Biochemist: The target is a NUDIX domain-containing protein from a Chloroflexia bacterium. The site mixes glutamates and arginines with a tryptophan, across helix and loop. How does a nanobody satisfy both kinds of charge while covering a hydrophobic ring?

The target sequence is: MSIRESARLIVINERDEIFLFKHEDTAPSDLANPGPRRYWVTPGGGVEPGETWEAAARRELWEETGIEGVPLGPWVWSREKDGVLFGEPVRSVERYYLVHVHGVAYSQANQLDYEREVYQQQRWWPQAEIAASEETFFPEDLASLLVPVLAGEIPAEPVALAR

The starting nanobody is: QVQLQESGGGLVQPGGSLRLSCAASGSLSEYNMLGWYRQPPGKQREWVATIYGDGDTDYADSVKGRFAISRDNAKNTVYLQMNDLKPEDTAVYYCNARRRRSKSWGQGTQVTVSS

The predicted pose of the binder on its target:
Amino acid sequence: MSIRESARLIVINERDEIFLFKHEDTAPSDLANPGPRRYWVTPGGGVEPGETWEAAARRELWEETGIEGVPLGPWVWSREKDGVLFGEPVRSVERYYLVHVHGVAYSQANQLDYEREVYQQQRWWPQAEIAASEETFFPEDLASLLVPVLAGEIPAEPVALAR
Amino acid sequence: QVQLQESGGGLVQPGGSLRLSCAASGSLSEYNMLGWYRQPPGKQREWVATIYGDGDTDYADSVKGRFAISRDNAKNTVYLQMNDLKPEDTAVYYCNARRRRSKSWGQGTQVTVSS
């Protein structure tokens, strides 16, 4: 079974909003168990060979959002699951790093030129709107997970996410 | 898009040192992440070190404490000082410059560590 490691970013602005991308899955990687077609997800991506988790997190933050000049915060959430990627068994391992930004004029103005086929929109979300929304968010229970983060509570150990 | 050219590779004995240079065809001021990667014989390219726009640095665990990345913006050059070289450091070393939506690679310079 192969392992796919991804570094993810919990990007919080001065208004206590989280930055998410809206993903549309037009080519499911697991045809037997396809996930939701449309969902909001944190920035992030694969750890490169030889890369530390923190270096991958810093690189993915900049590559996907264009956000510059901010320190990487702590690793606060972990997610591990077994699945299938194009017919092959895979174990996905994800680490979520907290990042606080201030004064960013919104990544939309700076950014994603276009043509990330999968990322159709980006938005800063208030936690309360995530909690009230009928849209799909990953990680699951994102609204609840954000409560201690927004209160400034950093766990002693990364929280293991159920799914 | 900036063009990058590495130099400074060669044959060196275990325990020795080399300094790699990466000269850019233009300004590196728009590039927020400058780095070095290497490709050992028969293996995929792997990350070695990054220097960020604010001067902070990160290193792969295998080279931490032995290698030092630096930049000279006036000369549009990135350096990799490699000390205490080991046979497993044998690789083609590539310079990399990243800015939003763009990255550039050099053509590589061979480093061989052998007695």

Structural biologist: Every structure and binding verdict here comes from computation, with no measurement behind it. Residues are numbered sequentially along each chain, without an antibody scheme. Each mutant is built on and compared with the reference, the best design up to that point.

Biochemist: Take D54H with R99K. The binder's Asp54, in CDR2, has no steady contact, and its Arg99, in CDR3, rests against the target's Trp62.

Structural biologist: The mutant is expected to be a stronger binder and becomes the reference. His54 only grazes the target's Gly69, Lys99 hardly reaches Trp62, and the binder's Asp56 loses its salt bridge to the target's Arg58. These contacts don't explain the gain, and neither substitution can be credited alone.

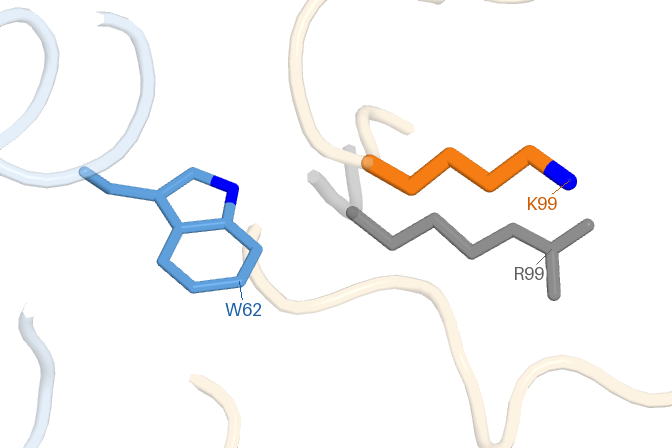
R99K beside the target's Trp62, with the old side chain in gray, the new one in orange and target residues in blue. These views use one predicted model apiece and draw its polar contacts as dashes; the text follows the consensus of the predictions, so the two can differ.

Biochemist: What about M33L? Met33, in CDR1, lies against the target's Arg59 and Trp62.

Structural biologist: Predicted affinity is much higher, so Leu33 is carried forward. It touches the same two residues. Leucine is branched and less flexible than methionine, so it may fit the ring and the arginine's aliphatic stem at a smaller cost in freedom.

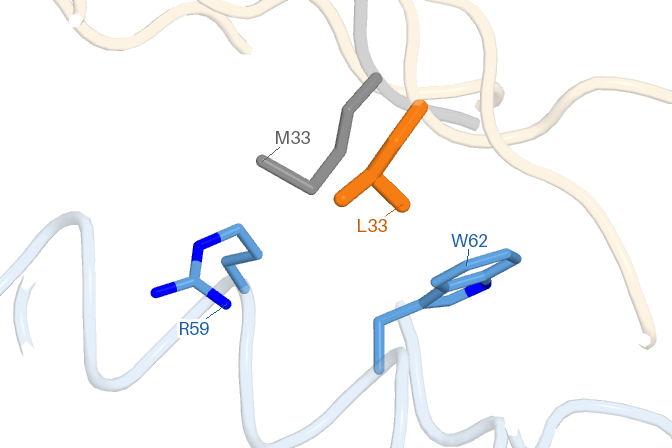
M33L with the target's Arg59 and Trp62.

Biochemist: And D58G? The binder's Asp58, in CDR2, contacts the target's Ala55 and forms a salt bridge with its Arg58.

Structural biologist: The modelled interaction gets much weaker, and the reference stands. No reliable binding arrangement emerges. Glycine removes the side chain and its charge, probably leaving the target's arginine without an important partner.

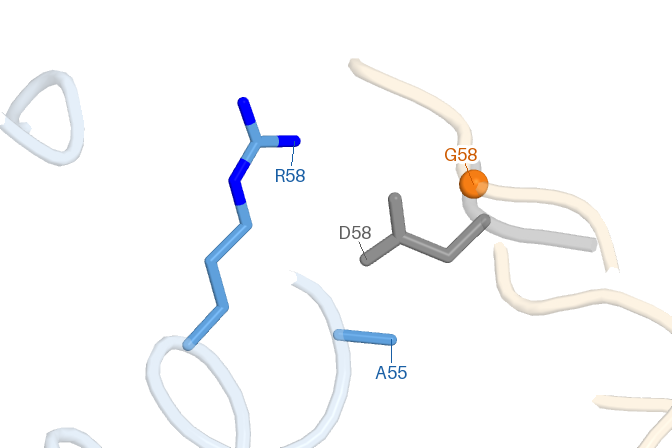
D58G with the target's Ala55 and Arg58.

Biochemist: Consider N32S with Y52I. Asn32, in CDR1, touches the target's Trp62 and hydrogen-bonds to its Glu68. Tyr52, in CDR2, leans on the target's Arg58 and hydrogen-bonds to the backbone of its Arg59.

Structural biologist: This pair comes out far behind in the prediction and is dropped. The nanobody can't be placed with confidence. Losing the aromatic ring beside the arginine is a plausible cause, though the two substitutions can't be separated here.

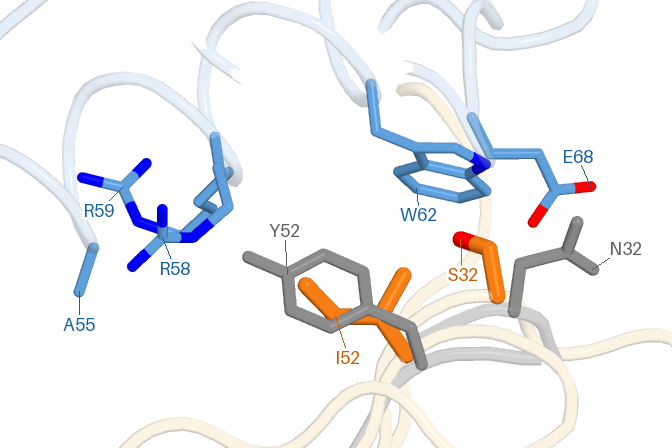
N32S and Y52I, laid onto the reference pose, with the target's Ala55, Arg58, Arg59, Trp62 and Glu68.

Biochemist: How does R98V fare? Arg98, in CDR3, forms salt bridges with the target's Glu48 and Glu63, while sitting near the like charge of its Arg59.

Structural biologist: It underperforms badly in silico, so Arg98 stays. The model finds no convincing pose. A short, neutral valine can't span the two glutamates, and that pairing apparently outweighs any repulsion from Arg59.

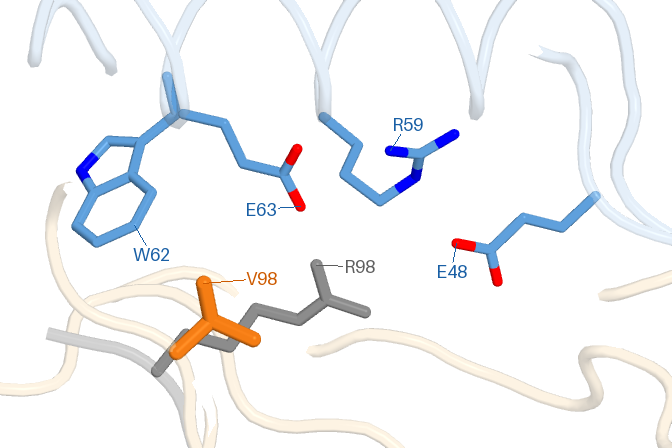
R98V with the target's Glu48, Arg59, Trp62 and Glu63.

Biochemist: Y52D puts an acid where the tyrosine meets the target's Arg58 and the Arg59 backbone. What happens?

Structural biologist: Predicted affinity is far lower, and the reference is unchanged. Again the placement is uncertain. An acid might seem suited to nearby arginines, but this position seems to need a broad ring that aspartate can't supply.

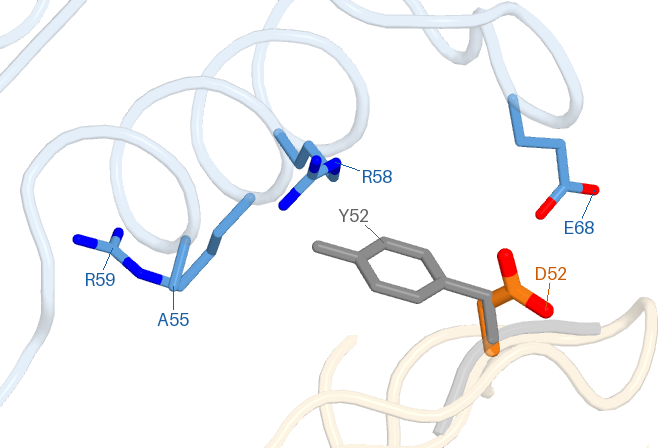
Y52D with the target's Ala55, Arg58, Arg59 and Glu68.

Biochemist: What of R100W? In this reference, Arg100 of CDR3 touches the target's Ala109 and Asn110, hydrogen-bonding to the latter.

Structural biologist: That mutant is expected to be a weaker binder and isn't kept. Trp100 settles against the target's Glu63, Glu64 and Arg116 instead. The hydrogen bond is gone, and a neutral ring probably suits those acids less well than a flexible cation does.

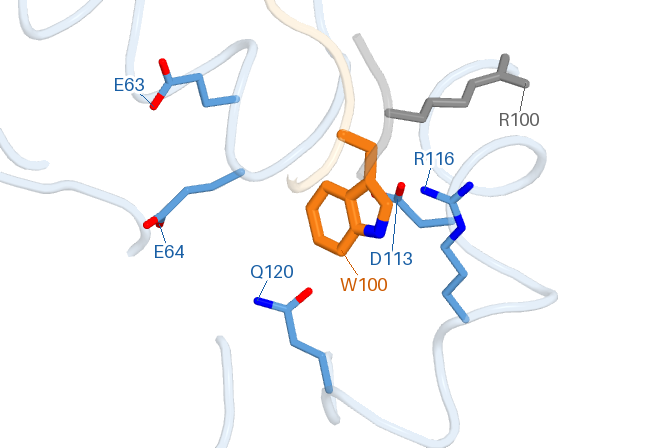
R100W, with the old binder laid onto the new pose, among the target's Glu63, Glu64, Asp113, Arg116 and Gln120.

Biochemist: Now Y52L with R101K. Tyr52 has its contacts with the target's Arg58 and Arg59, and Arg101, in CDR3, sits near the like charge of the target's Arg116.

Structural biologist: The modelled interaction gets far weaker, so neither is retained. Leu52 scarcely reaches the target's Arg58 and Lys101 just brushes its Gln120, although the binder's Arg100 gains a hydrogen bond to the Glu64 backbone. The missing ring is the likelier cause, given the other substitutions at 52, but this pair doesn't isolate it.

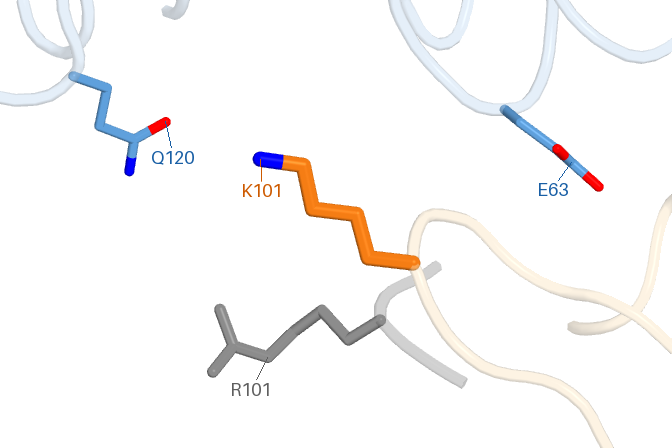
R101K, with the old binder laid onto the new pose, near the target's Glu63 and Gln120.

Biochemist: And Y52W, replacing that same tyrosine against the target's Arg58 and the Arg59 backbone?

Structural biologist: Tryptophan comes out ahead in the prediction, and this mutant is the new reference. The backbone hydrogen bond disappears, but Trp52 covers the target's Arg58, Arg59, Trp62 and Glu68, and the binder's Arg98 now lies against Trp62 as well. Aromatic surface therefore seems to matter more than the hydroxyl, which also fits the results with isoleucine, aspartate and leucine.

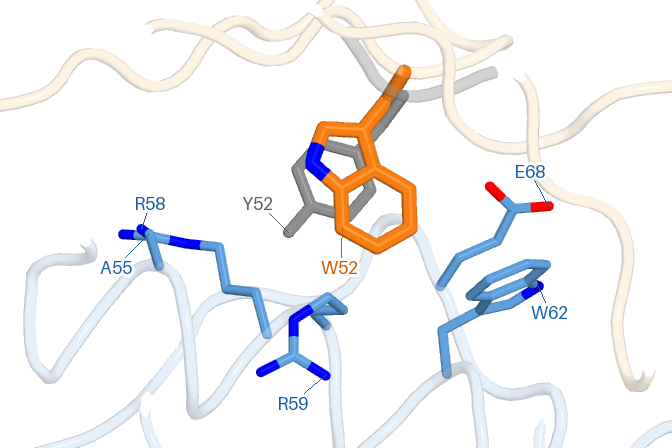
Y52W with the target's Ala55, Arg58, Arg59, Trp62 and Glu68.

Biochemist: What does N32I do? Asn32 still touches the target's Trp62 and hydrogen-bonds to its Glu68.

Structural biologist: Predicted affinity is about the same, and the reference keeps Asn32. Ile32 stays against Trp62 without the hydrogen bond, and the binder's His54 loses contact with Glu68. That hydrogen bond may be dispensable, or hydrophobic contact may compensate for it.

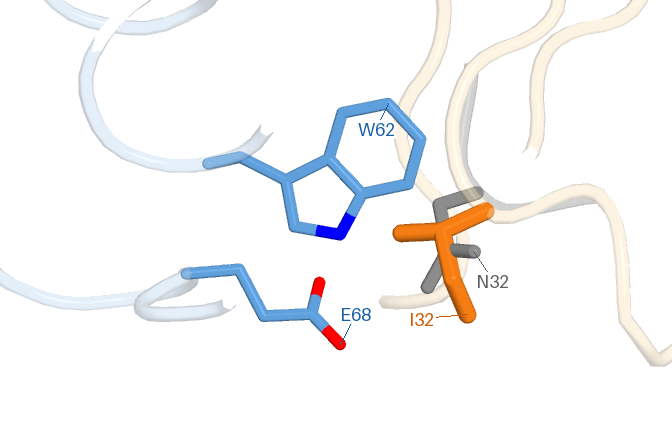
N32I with the target's Trp62 and Glu68.

Biochemist: Then Y59F. The binder's Tyr59, in CDR2, only skims the target's Thr52.

Structural biologist: The modelled interaction is essentially unchanged, so the tyrosine remains. Phe59 makes the same glancing contact, suggesting that the hydroxyl adds little.

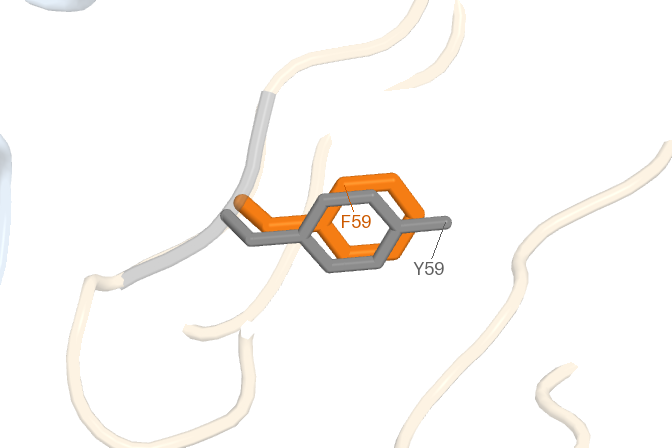
Y59F, with no target residue close enough to be drawn.

Biochemist: How about D58T with R100Y? The binder's Asp58 meets the target's Ala55 and pairs with its Arg58. Arg100 now lies on the target's Trp62 and Gly66, hydrogen-bonding to the backbone of Glu63 and Glu64.

Structural biologist: The mutant is expected to be a much weaker binder and is set aside. It has no dependable pose. Both charges are removed, and substituting either position alone also lowers predicted affinity, so both may contribute.

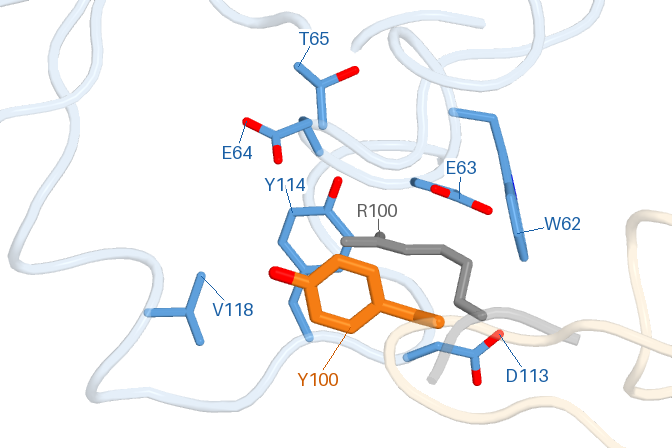
R100Y with the target's Trp62, Glu63, Glu64, Thr65, Asp113, Tyr114 and Val118.

Biochemist: Y59R puts a charge where the binder's tyrosine brushes the target's Thr52. What is the result?

Structural biologist: It performs on a par with the reference in silico and isn't adopted. The arginine also makes only faint contact with Thr52. This position is probably too peripheral for its chemistry to count.

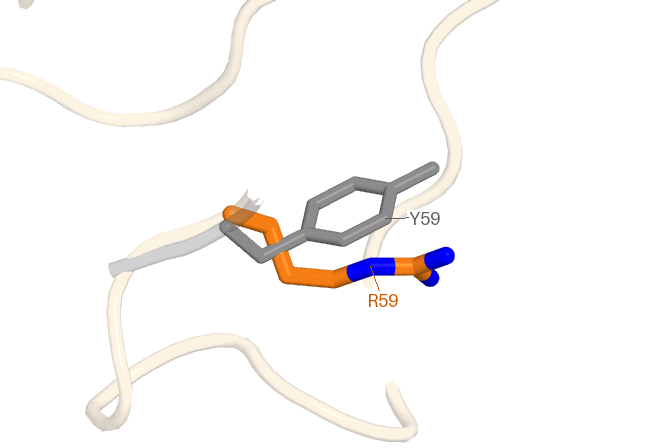
Y59R, with no target residue near enough to be shown.

Biochemist: And H54N with R101G? His54 rests against the target's Glu68 and Gly69, while Arg101 has no stable partner in this reference.

Structural biologist: They come out roughly level in the prediction, leaving the reference in place. Asn54 barely reaches Gly69, and Gly101 makes no lasting contact. Both positions look tolerant, unless the two effects cancel.

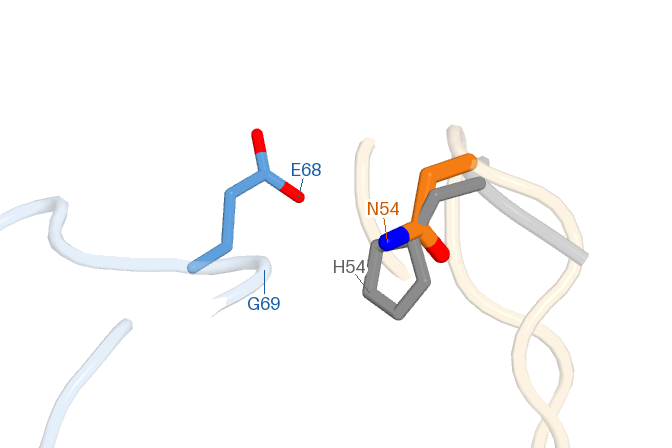
H54N with the target's Glu68 and Gly69.

Biochemist: Take N32R with R98Y. Asn32 contacts the target's Trp62 and Glu68. Arg98 bridges its Glu48 and Glu63, lies against Trp62 and is close to Arg59.

Structural biologist: Predicted affinity is lower, and the pair is not kept. Arg32 touches Trp62 and forms a salt bridge with Glu68. Tyr98 lies against Trp62 and Glu63, hydrogen-bonding to the latter, while the binder's Lys103 picks up a salt bridge with Glu48. These contacts apparently don't replace one arginine holding both acids. That agrees with R98V, though Arg32 could share responsibility.

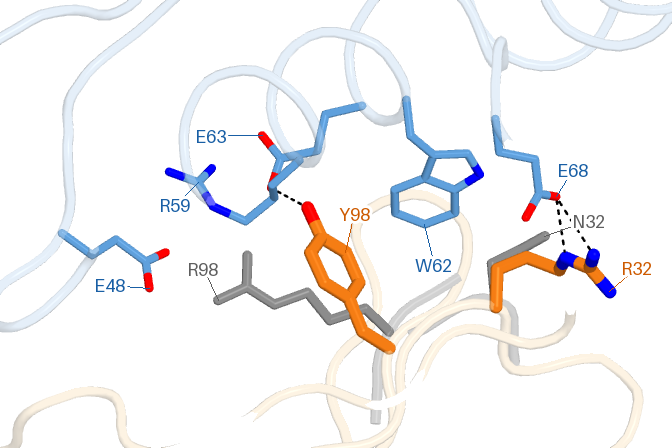
R98Y and N32R with the target's Glu48, Arg59, Trp62, Glu63 and Glu68.

Biochemist: Which design is best overall?

Structural biologist: The one carrying M33L, Y52W, D54H and R99K. It is expected to be a much stronger binder than the start, and its interface is predicted with confidence.

Its sequence is: QVQLQESGGGLVQPGGSLRLSCAASGSLSEYNLLGWYRQPPGKQREWVATIWGHGDTDYADSVKGRFAISRDNAKNTVYLQMNDLKPEDTAVYYCNARKRRSKSWGQGTQVTVSS

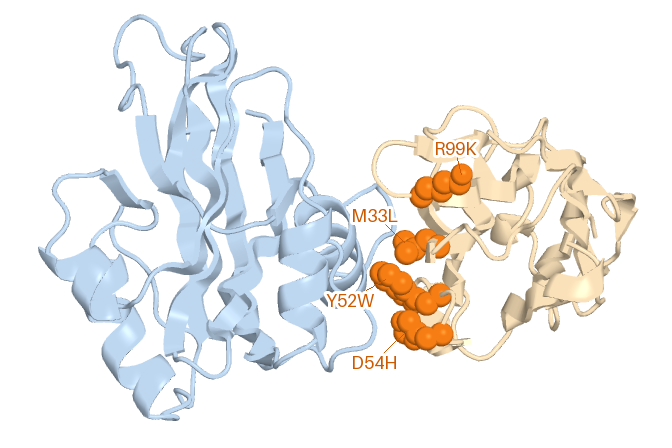
The whole final complex, with the target in pale blue, the binder in pale orange and side chains that differ from the start as orange spheres.

Biochemist: So what does this target want from a binder?

Structural biologist: The predictions favor hydrophobic cover for the target's Arg58, Arg59 and Trp62, supplied by leucine at binder position 33 and a large aromatic at 52, with tryptophan ahead of tyrosine. Around that core they favor matched charges: the binder's Asp58 for the target's Arg58, and Arg98 for Glu48 and Glu63. Arginine is also preferred at 100, although its modelled partners vary.

In the binder's framework, Tyr37, Gln44, Glu46 and Trp47 engage the target's loop from Glu48 to Glu51, but no mutant tests them. Binder position 59 appears permissive, as do 32, 54 and 101 on thinner evidence. The predictions disfavor small or aliphatic side chains at 52, an aromatic at 100, and loss of the charge at 58 or 98.